# Antibody mutations against an ArsR family DNA-binding transcriptional regulator

Target sequence: MKNSDDFLDGDIAGAAALMTMLASEARLQILCRLLDGERSVGDLAQACAVSQSTMSQQLKKLKEAGLVDSRRAGQTIYYSVKGHEAAAVLETLHKLYCAREE

Starting Fv, with heavy (HC) and light (LC) chains each numbered sequentially: VH: EVQLLESGGGLVQPGGSLRLSCAASGFLFEFHDMAWVRQAPGKGLEWVSLLKNDGNKQYYADSVKGRFTISRDNSKNTLFLQMNRLRVEDTAVYFCVRASFFMPGALGLWGRGTLVTVSS VL: DIQMTQSPSTLSASVGDRVTMTCRASQTVKSFLAWYQQKPGKAPKLLIYQASNLESGIPSRFSGSGSGTEFTLTISSLQPDDVATYYCQQDYKGLTFGLGTKVEIK

Structure prediction before any mutation:
């Protein structure tokens, strides 16, 4: 049985799919805000200054890619970050492009 | 539910020590900078300390440098404040605060606070 | 340290009035300024971040403006629920709060 710990035989396709999803200003903004906690579609649309239909389309793409989950509370749908992979990449991007001394 | 819950406040004599804890839930704690802010009775807000998400950089207000130590355990979603050589002037409600990931200076999530009273 | 000076210390106005309060920094903080509302016995609540952005869930009657050294928080139509103390805070160098503006209804 071959060693299954070899990263080079791992999930390179999953990594590429993640980077493809992150190559969008809209999706980066959505994920960065969701790192602060779950948000409704309406709240995200307002925060990103886009229509609710546009925001729903972006959230559907993120959900299909496995980067967010949704839940219903009454008539409102909330989204949250799923997993740690996007957050880790966003942390690196934030340190490179948005870092400030405090 | 997203929340911060402080504990460990109480009455302590001048020169004593106290350790505050803050339990975080409902968010990815390890990606957020965390802070302590205090408020003396009847007074305004005073920043005390800030700790980067990975625990590698700590910042302190001049009034507490050398006496207070901020730390975190990301595996337990917990922030700490070790307070040594306490003075009467340290009497305050201490709030655990989370910095926003995308706007680290925006303090959008606050705990209820825990009271520390330093008195003879 | 960057000192934050708020004025007035106390502001009395009637329900429905437009109220304005100011925050002045001792040196430029660019747009790294936030506004908080605090009611007695409660934790502060973030209203405005980065000088002018309204936090999620905050009523649209609140607005912020300014950059550099002078900043303004405006309540377009004062409501009873807005009775509170308001703090500004900079995070350009370190993290410092103003002393607060107490808003009352007369």
């Amino acid at each position: 049985m071959k060693n299954s710990d070899d990263f080079l035989d791992g999930d390179i396709a999953g990594a590429a799919a993640l980077m493809t999803m992150l190559a969008s200003e809209a999706r980066l903004q959505i994920l960065c805000r969701l790192l602060d906690g779950e948000r409704s579609v309406g709240d995200l649309a307002q925060a990103c200054a886009v229509s609710q239909s546009t925001m729903s389309q972006q959230l559907k793409k993120l959900k299909e890619a496995g980067l967010v989950d949704s839940r219903r509370a009454g008539q409102t749908i909330y989204y949250s970050v799923k997993g740690h992979e996007a957050a880790a990449v966003l942390e690196t991007l934030h340190k490179l492009y948005c870092a400030r001394e405090e | 539910e997203v929340q911060l819950l402080e504990s460990g406040g109480g009455l302590v004599q001048p020169g004593g020590s106290l350790r505050l804890s803050c339990a975080a839930s409902g968010f990815l704690f390890e990606f957020h900078d965390m802070a302590w802010v205090r408020q003396a009775p009847g007074k305004g807000l005073e920043w005390v300390s800030l700790l980067k998400n990975d625990g590698n950089k700590q910042y302190y207000a001049d009034s507490v440098k050398g006496r207070f130590t901020i730390s975190r355990d990301n595996s337990k979603n917990t922030l700490f404040l070790q307070m040594n050589r306490l003075r009467v002037e340290d009497t305050a409600v201490y709030f655990c605060v989370r910095a926003s990931f995308f706007m680290p200076g925006a303090l959008g999530l606050w705990g209820r606070g825990t009271l520390v009273t330093v008195s003879s | 340290d960057i000192q934050m000076t708020q004025s007035p210390s106390t502001l009395s106005a009637s329900v429905g009035d437009r109220v304005t309060m100011t925050c002045r920094a001792s040196q430029t903080v660019k747009s790294f300024l936030a506004w908080y509302q605090q009611k007695p016995g409660k934790a502060p609540k973030l209203l405005i971040y980065q000088a002018s952005n309204l936090e999620s869930g905050i009523p649209s009657r609140f607005s912020g403006s300014g950059s550099g050294t002078e900043f303004t928080l405006t309540i377009s139509s004062l409501q009873p629920d807005d009775v509170a103390t308001y703090y500004c805070q900079q995070d350009y160098k370190g993290l410092t709060f103003g002393l607060g503006t107490k808003v009352e209804i007369k």

All structures and effects described here are a model's predictions and have not been verified by experiment.

## HC Ala99 to Pro, Phe102 to Gly and Gly108 to Asp

In this CDR-H3 candidate, predicted recognition of the target was better, and it became the working design. HC Phe102 had packed against the target's Cys32, Arg33 and Asp36, whereas the glycine hydrogen-bonded to Asp36 through its backbone. HC Arg98 gained a salt bridge to Asp36 too. HC Pro99 made no lasting contact, and HC Asp108 sat near Asp36 despite their like charges. The loop may have settled better around Asp36, though no mutation could be credited individually.

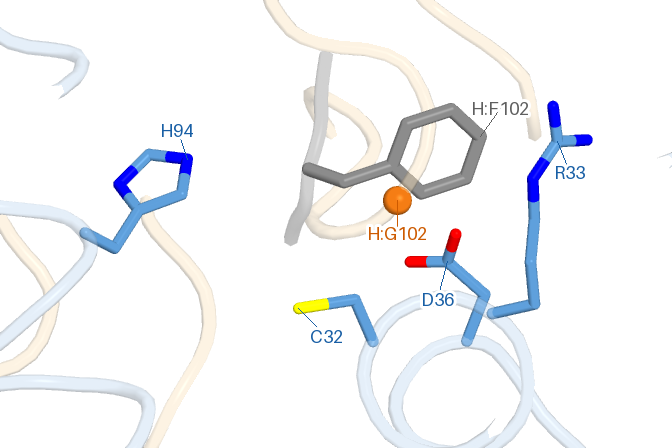
HC Phe102 to Gly, with the old side chain gray, the new orange, and target Cys32, Arg33, Asp36 and His94 blue. These views use one predicted model apiece and draw its polar contacts as dashes; the description keeps to bonds found in a majority of the models.

## LC Gly94 to Leu

The LC Gly94 to Leu substitution enhanced predicted affinity and was carried forward. This CDR-L3 glycine had grazed the target's Glu101 and Glu102, but leucine held no steady contact, leaving the gain unexplained.

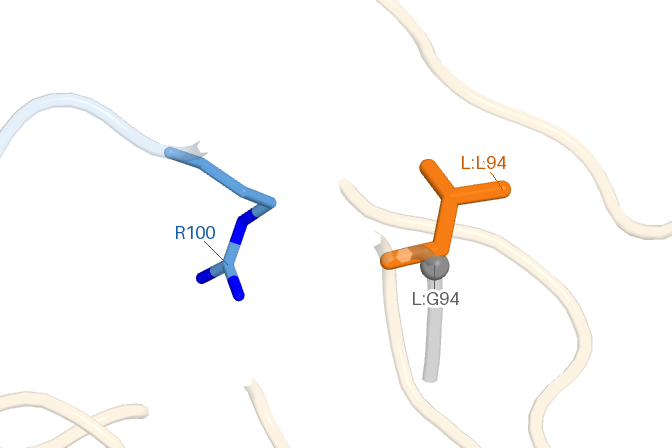
LC Gly94 to Leu, with target Arg100.

## HC Tyr59 to Trp, HC Gly102 to Asp and LC Tyr92 to Phe

These mutations made modelled binding weaker and were dropped. In CDR-H2, HC Trp59 traded a hydrogen bond to the target's Glu102 for packing, while LC Phe92 lost a glancing contact with Glu101. HC Asp102 formed a salt bridge with target Arg33 but gave up the backbone bond to Asp36, possibly a poor exchange.

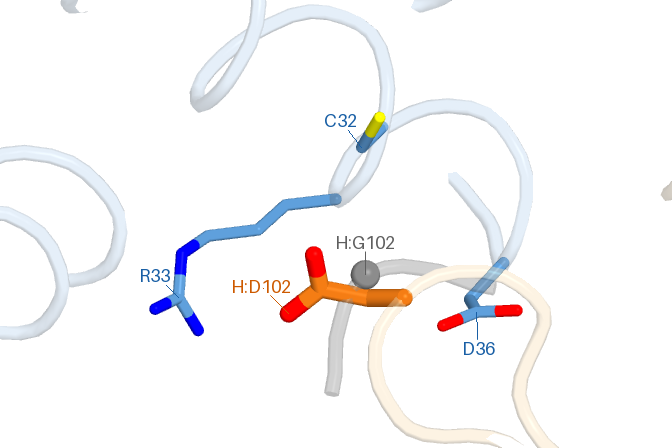
HC Gly102 to Asp, with target Cys32, Arg33 and Asp36.

## HC Asp108 to Val

Variant HC Asp108 to Val behaved in the model as a severely compromised binder and was discarded. Valine removed the like charge near the target's Asp36, but HC His32 and Gly102 both lost hydrogen bonds to that residue. The aspartate may therefore have supported the loop arrangement, outweighing any repulsion.

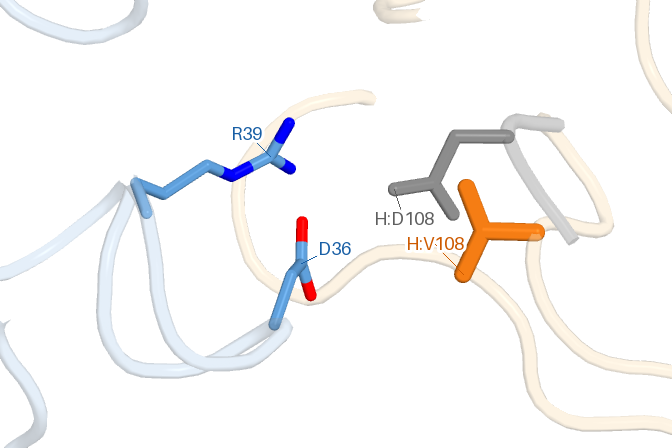
HC Asp108 to Val, with target Asp36 and Arg39.

## HC Leu50 to Tyr and LC Leu94 to Ser

When this pair was introduced into the working design, predicted binding declined sharply, and both leucines were restored. The candidate had no reliable pose. Neither leucine had steadily touched the target, so direct contacts offered no explanation.

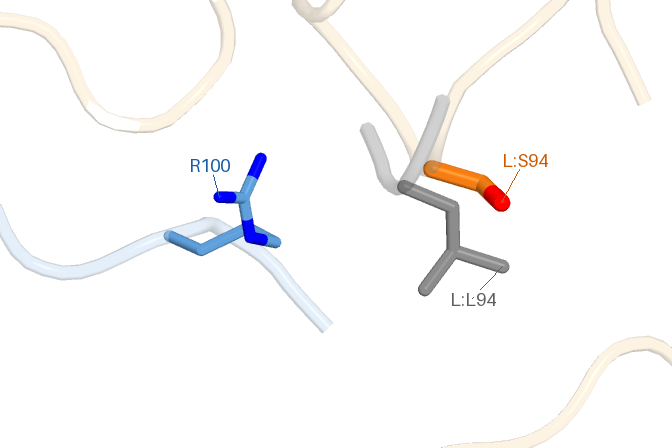
LC Leu94 to Ser, overlaid on the earlier pose, with target Arg100.

## HC Pro104 to Val

With HC Pro104 to Val, computed binding stayed roughly put, and proline remained. Proline had only brushed the target's His94, whereas valine packed against His94 and Cys98. This added packing at CDR-H3 brought no clear benefit alone.

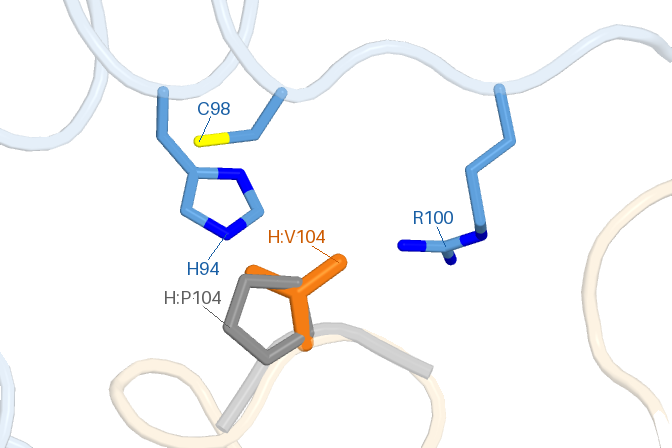
HC Pro104 to Val, with target His94, Cys98 and Arg100.

## HC Arg98 to Glu and Met103 to Asn

In this candidate, predicted recognition was far poorer, with no dependable pose, and it was set aside. HC Arg98 had held the target's Asp36 through a salt bridge and a hydrogen bond to its backbone, while HC Met103 had been peripheral. Facing that acid with another acid was the likelier problem.

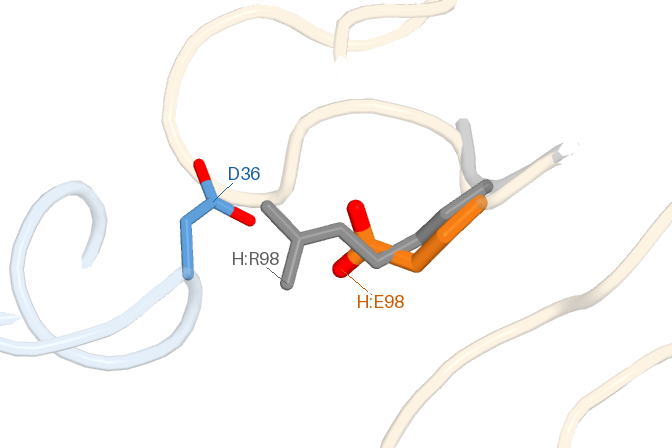
HC Arg98 to Glu, overlaid on the earlier pose, with target Asp36.

## HC Phe101 to Trp, LC Ser56 to Trp and LC Asp91 to Tyr

These substitutions greatly reduced predicted affinity and were rejected. HC Phe101 had nestled among the target's Cys32, Leu35, Leu90, Glu91 and His94. LC Ser56 had hydrogen-bonded to target Asp43, and LC Asp91 had paired with Arg100. Larger rings may have crowded these sites, but no trustworthy pose emerged to show it.

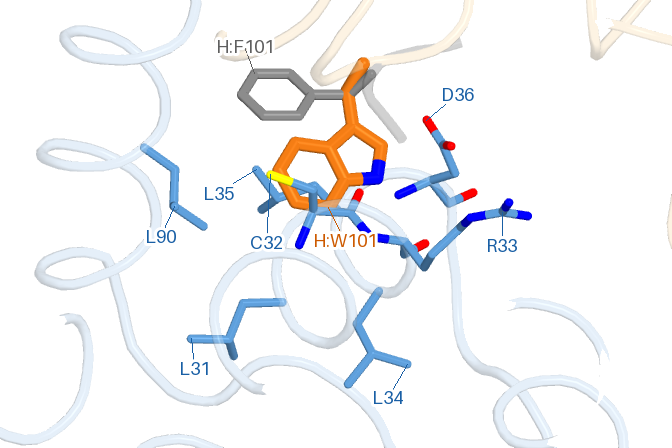
HC Phe101 to Trp, overlaid on the earlier pose, with target Leu31 through Asp36 and Leu90.

## HC Leu50 to Ile, HC Tyr59 to Phe and LC Asp91 to Gln

This combination made modelled binding much weaker and was not kept. The pose was uncertain, but the mutations removed both the hydroxyl suited to the target's Glu102 and the charge paired with its Arg100. Either loss, or the altered branching at HC position 50, could have mattered.

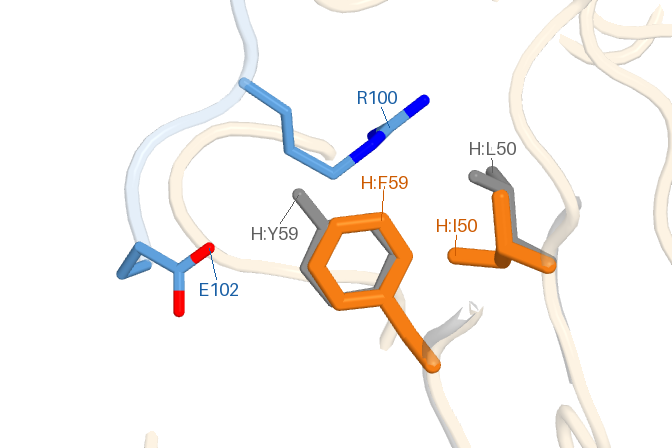
HC Tyr59 to Phe and Leu50 to Ile, overlaid on the earlier pose, with target Arg100 and Glu102.

## HC Phe31 to Tyr and LC Leu95 to Asp

This candidate behaved in the model much like the working design, which stood. In CDR-H1, HC Tyr31 added a hydrogen bond to the target's His84 but lost packing on Ala88. LC Asp95 gained a salt bridge to target Arg100 as LC Asp91 lost its own, apparently swapping partners without profit.

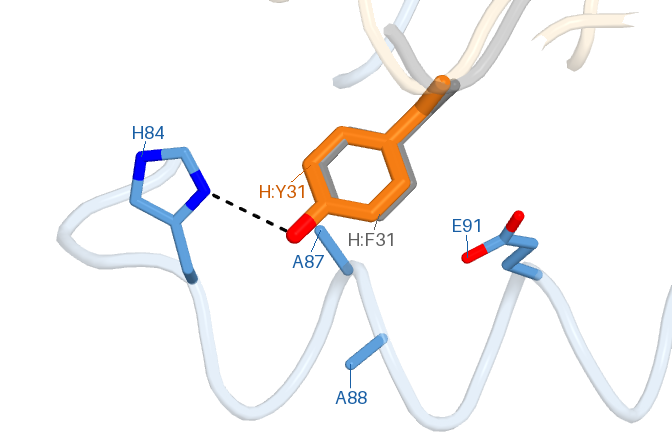
HC Phe31 to Tyr, with target His84, Ala87, Ala88 and Glu91.

## HC Tyr59 to Asp and Asp108 to Trp

When these were introduced, predicted binding declined, and neither was retained. HC Asp59 replaced the hydrogen bond to the target's Glu102 with a like charge. HC Trp108 packed on target Asp36, but HC His32 lost its bond there, as it had with valine at this position.

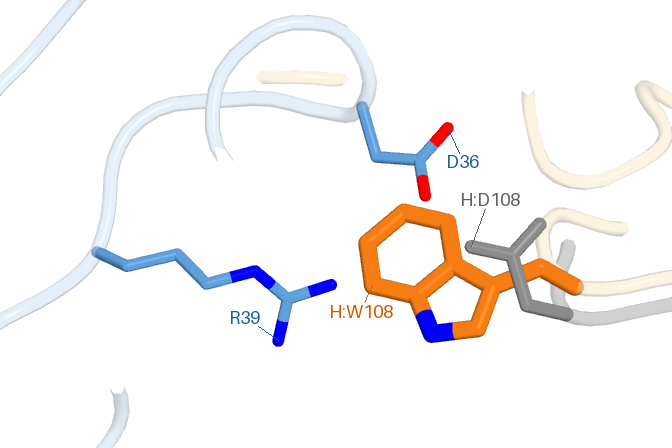
HC Asp108 to Trp, with target Asp36 and Arg39.

## HC Phe101 to Tyr, HC Gly102 to Lys and LC Glu55 to Asp

With this trio, computed binding went steeply down, and it was abandoned without a credible pose. LC Glu55 had only skimmed the target's Arg39. The HC mutations seemed more suspect, adding a hydroxyl at a largely hydrophobic site and a long side chain where glycine had approached target Asp36.

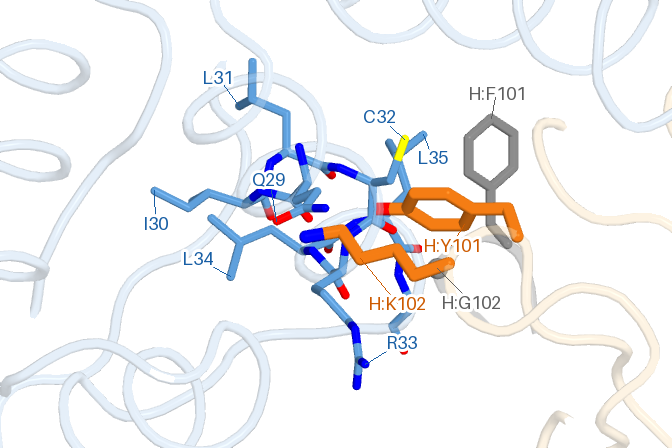
HC Phe101 to Tyr and Gly102 to Lys, overlaid on the earlier pose, with target Gln29 through Asp36.

## HC Leu50 to Ala and LC Ser56 to Asp

In this candidate, predicted recognition was much poorer, so the working design stayed. No convincing pose was found. In CDR-L2, aspartate would have faced the target's Asp43 with a like charge instead of a hydrogen-bond donor. Shortening HC Leu50 might also have disturbed the antibody's own packing.

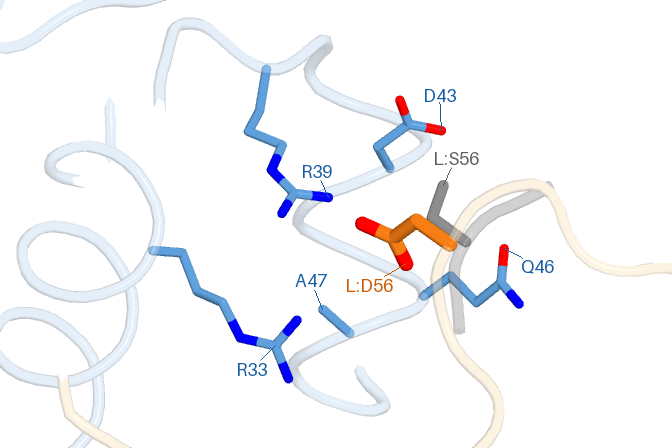
LC Ser56 to Asp, overlaid on the earlier pose, with target Arg33, Arg39, Asp43, Gln46 and Ala47.

## LC Lys93 to Arg

The LC Lys93 to Arg substitution was about neutral for predicted affinity and was not adopted. Both basic side chains made only marginal contact with the target's Glu101.

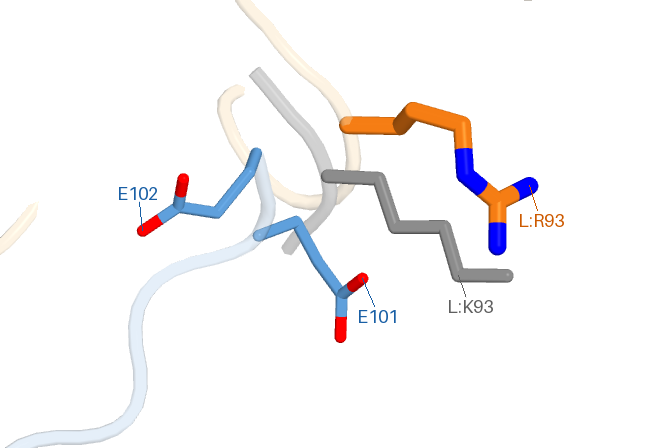
LC Lys93 to Arg, with target Glu101 and Glu102.

## HC Gly102 to Phe

HC Gly102 to Phe made modelled binding weaker, and glycine stayed. The restored ring packed on the target's Cys32 and Arg33, but the backbone bond to Asp36 vanished. This isolated reversal suggested that a close backbone approach was worth more than side-chain packing.

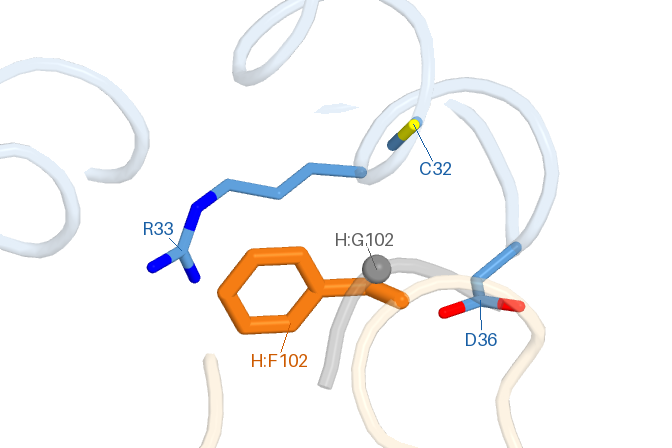
HC Gly102 to Phe, with target Cys32, Arg33 and Asp36.

## HC Arg98 to Asn, Phe101 to Asn and Asp108 to Tyr

This candidate behaved in the model as a badly compromised binder and was discarded. It lacked a reliable pose, plausibly because it removed the charge partner of the target's Asp36, the ring against its Leu35 and Leu90, and HC Asp108 all at once.

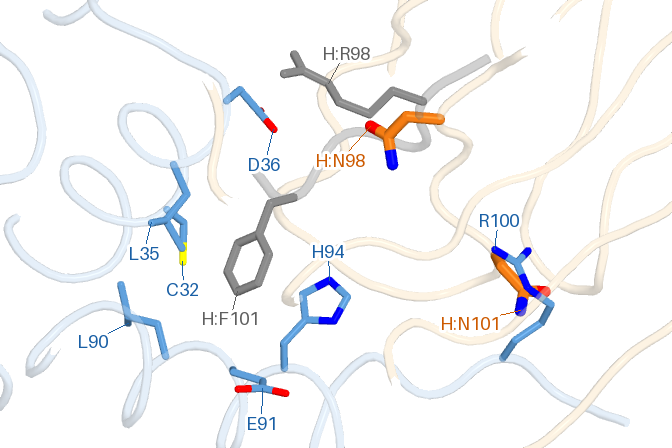
HC Phe101 to Asn and Arg98 to Asn, overlaid on the earlier pose, with target residues including Leu35, Asp36 and Leu90.

## HC Pro104 to Val and LC Phe32 to Trp

When this pair was introduced, predicted binding improved, giving a new working design. HC Val104 again packed on the target's His94 and Cys98. In CDR-L1, LC Trp32 reached target Cys98 and Arg100, where phenylalanine had held no steady contact. Arg100 also gained a salt bridge from HC Asp33 and packing from HC Leu50, though the like-charged HC Lys52 lay close. Since valine alone had been neutral, the broader ring probably drove the gain, perhaps with valine's help.

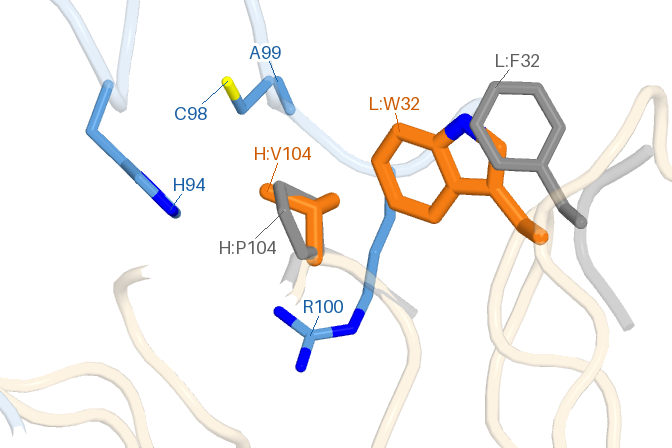
LC Phe32 to Trp and HC Pro104 to Val, with target His94, Cys98, Ala99 and Arg100.

## HC Phe27 to Thr and LC Tyr92 to Leu

With this pair, computed binding went up, and both mutations were kept. HC Thr27 gave up faint contacts with the target's Leu35 and Asp36, while neighboring HC Leu28 came to pack on Leu35. LC Leu92 preserved tyrosine's packing and backbone bond to target Glu101, which gained a salt bridge from LC Lys30. Smaller side chains may have let their neighbors settle closer.

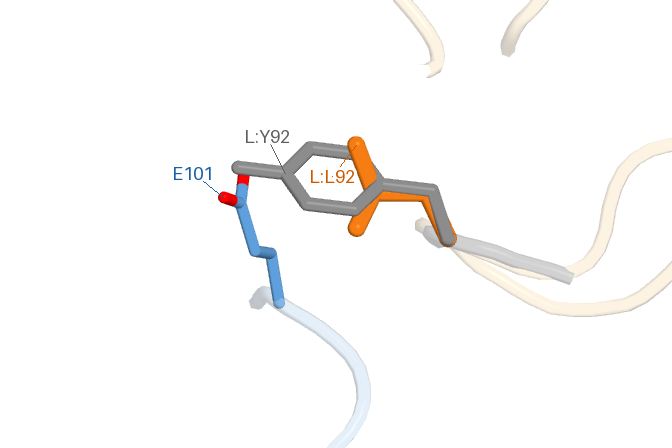
LC Tyr92 to Leu, with target Glu101.

## The final design and what the target wants

That candidate was the best overall, with a confidently modelled interface and far better predicted binding than the start. It carried HC Thr27, Pro99, Gly102, Val104 and Asp108, and LC Trp32, Leu92 and Leu94.

Final sequence: VH: EVQLLESGGGLVQPGGSLRLSCAASGTLFEFHDMAWVRQAPGKGLEWVSLLKNDGNKQYYADSVKGRFTISRDNSKNTLFLQMNRLRVEDTAVYFCVRPSFGMVGALDLWGRGTLVTVSS VL: DIQMTQSPSTLSASVGDRVTMTCRASQTVKSWLAWYQQKPGKAPKLLIYQASNLESGIPSRFSGSGSGTEFTLTISSLQPDDVATYYCQQDLKLLTFGLGTKVEIK

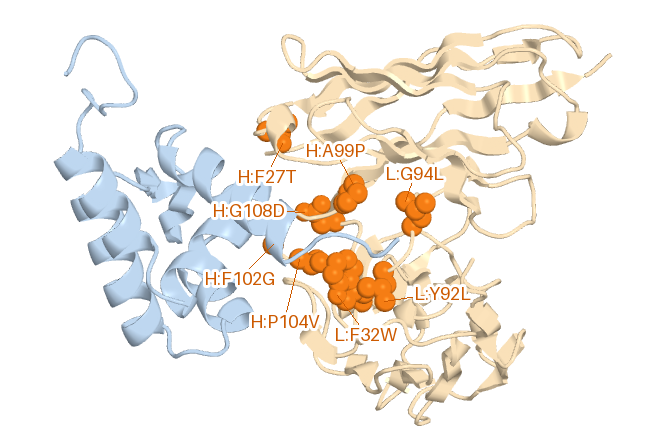
The final complex, with the target pale blue, the binder pale orange and changed side chains as orange spheres.

The predictions favored surrounding the target's Asp36 with hydrogen-bond donors: HC Arg98, His32, Ser100 and the backbone of Gly102, apparently supported by HC Asp108. They favored phenylalanine at HC position 101, against the target's Cys32, Leu35, Leu90 and His94. Near the target's C-terminus, they favored a broad ring, LC Trp32, on Cys98 and Arg100, with acids at HC position 33 and LC position 91 for Arg100, and LC Lys30 for Glu101.

They disfavored added bulk at HC position 102 and hydrophobic replacements for HC Asp108. Candidates altering HC Leu50, Tyr59, Arg98 or Phe101, or LC Ser56 or Asp91, also fared worse, although always alongside other mutations. New contacts that displaced hydrogen bonds to the target's Asp36 did not pay off in the model.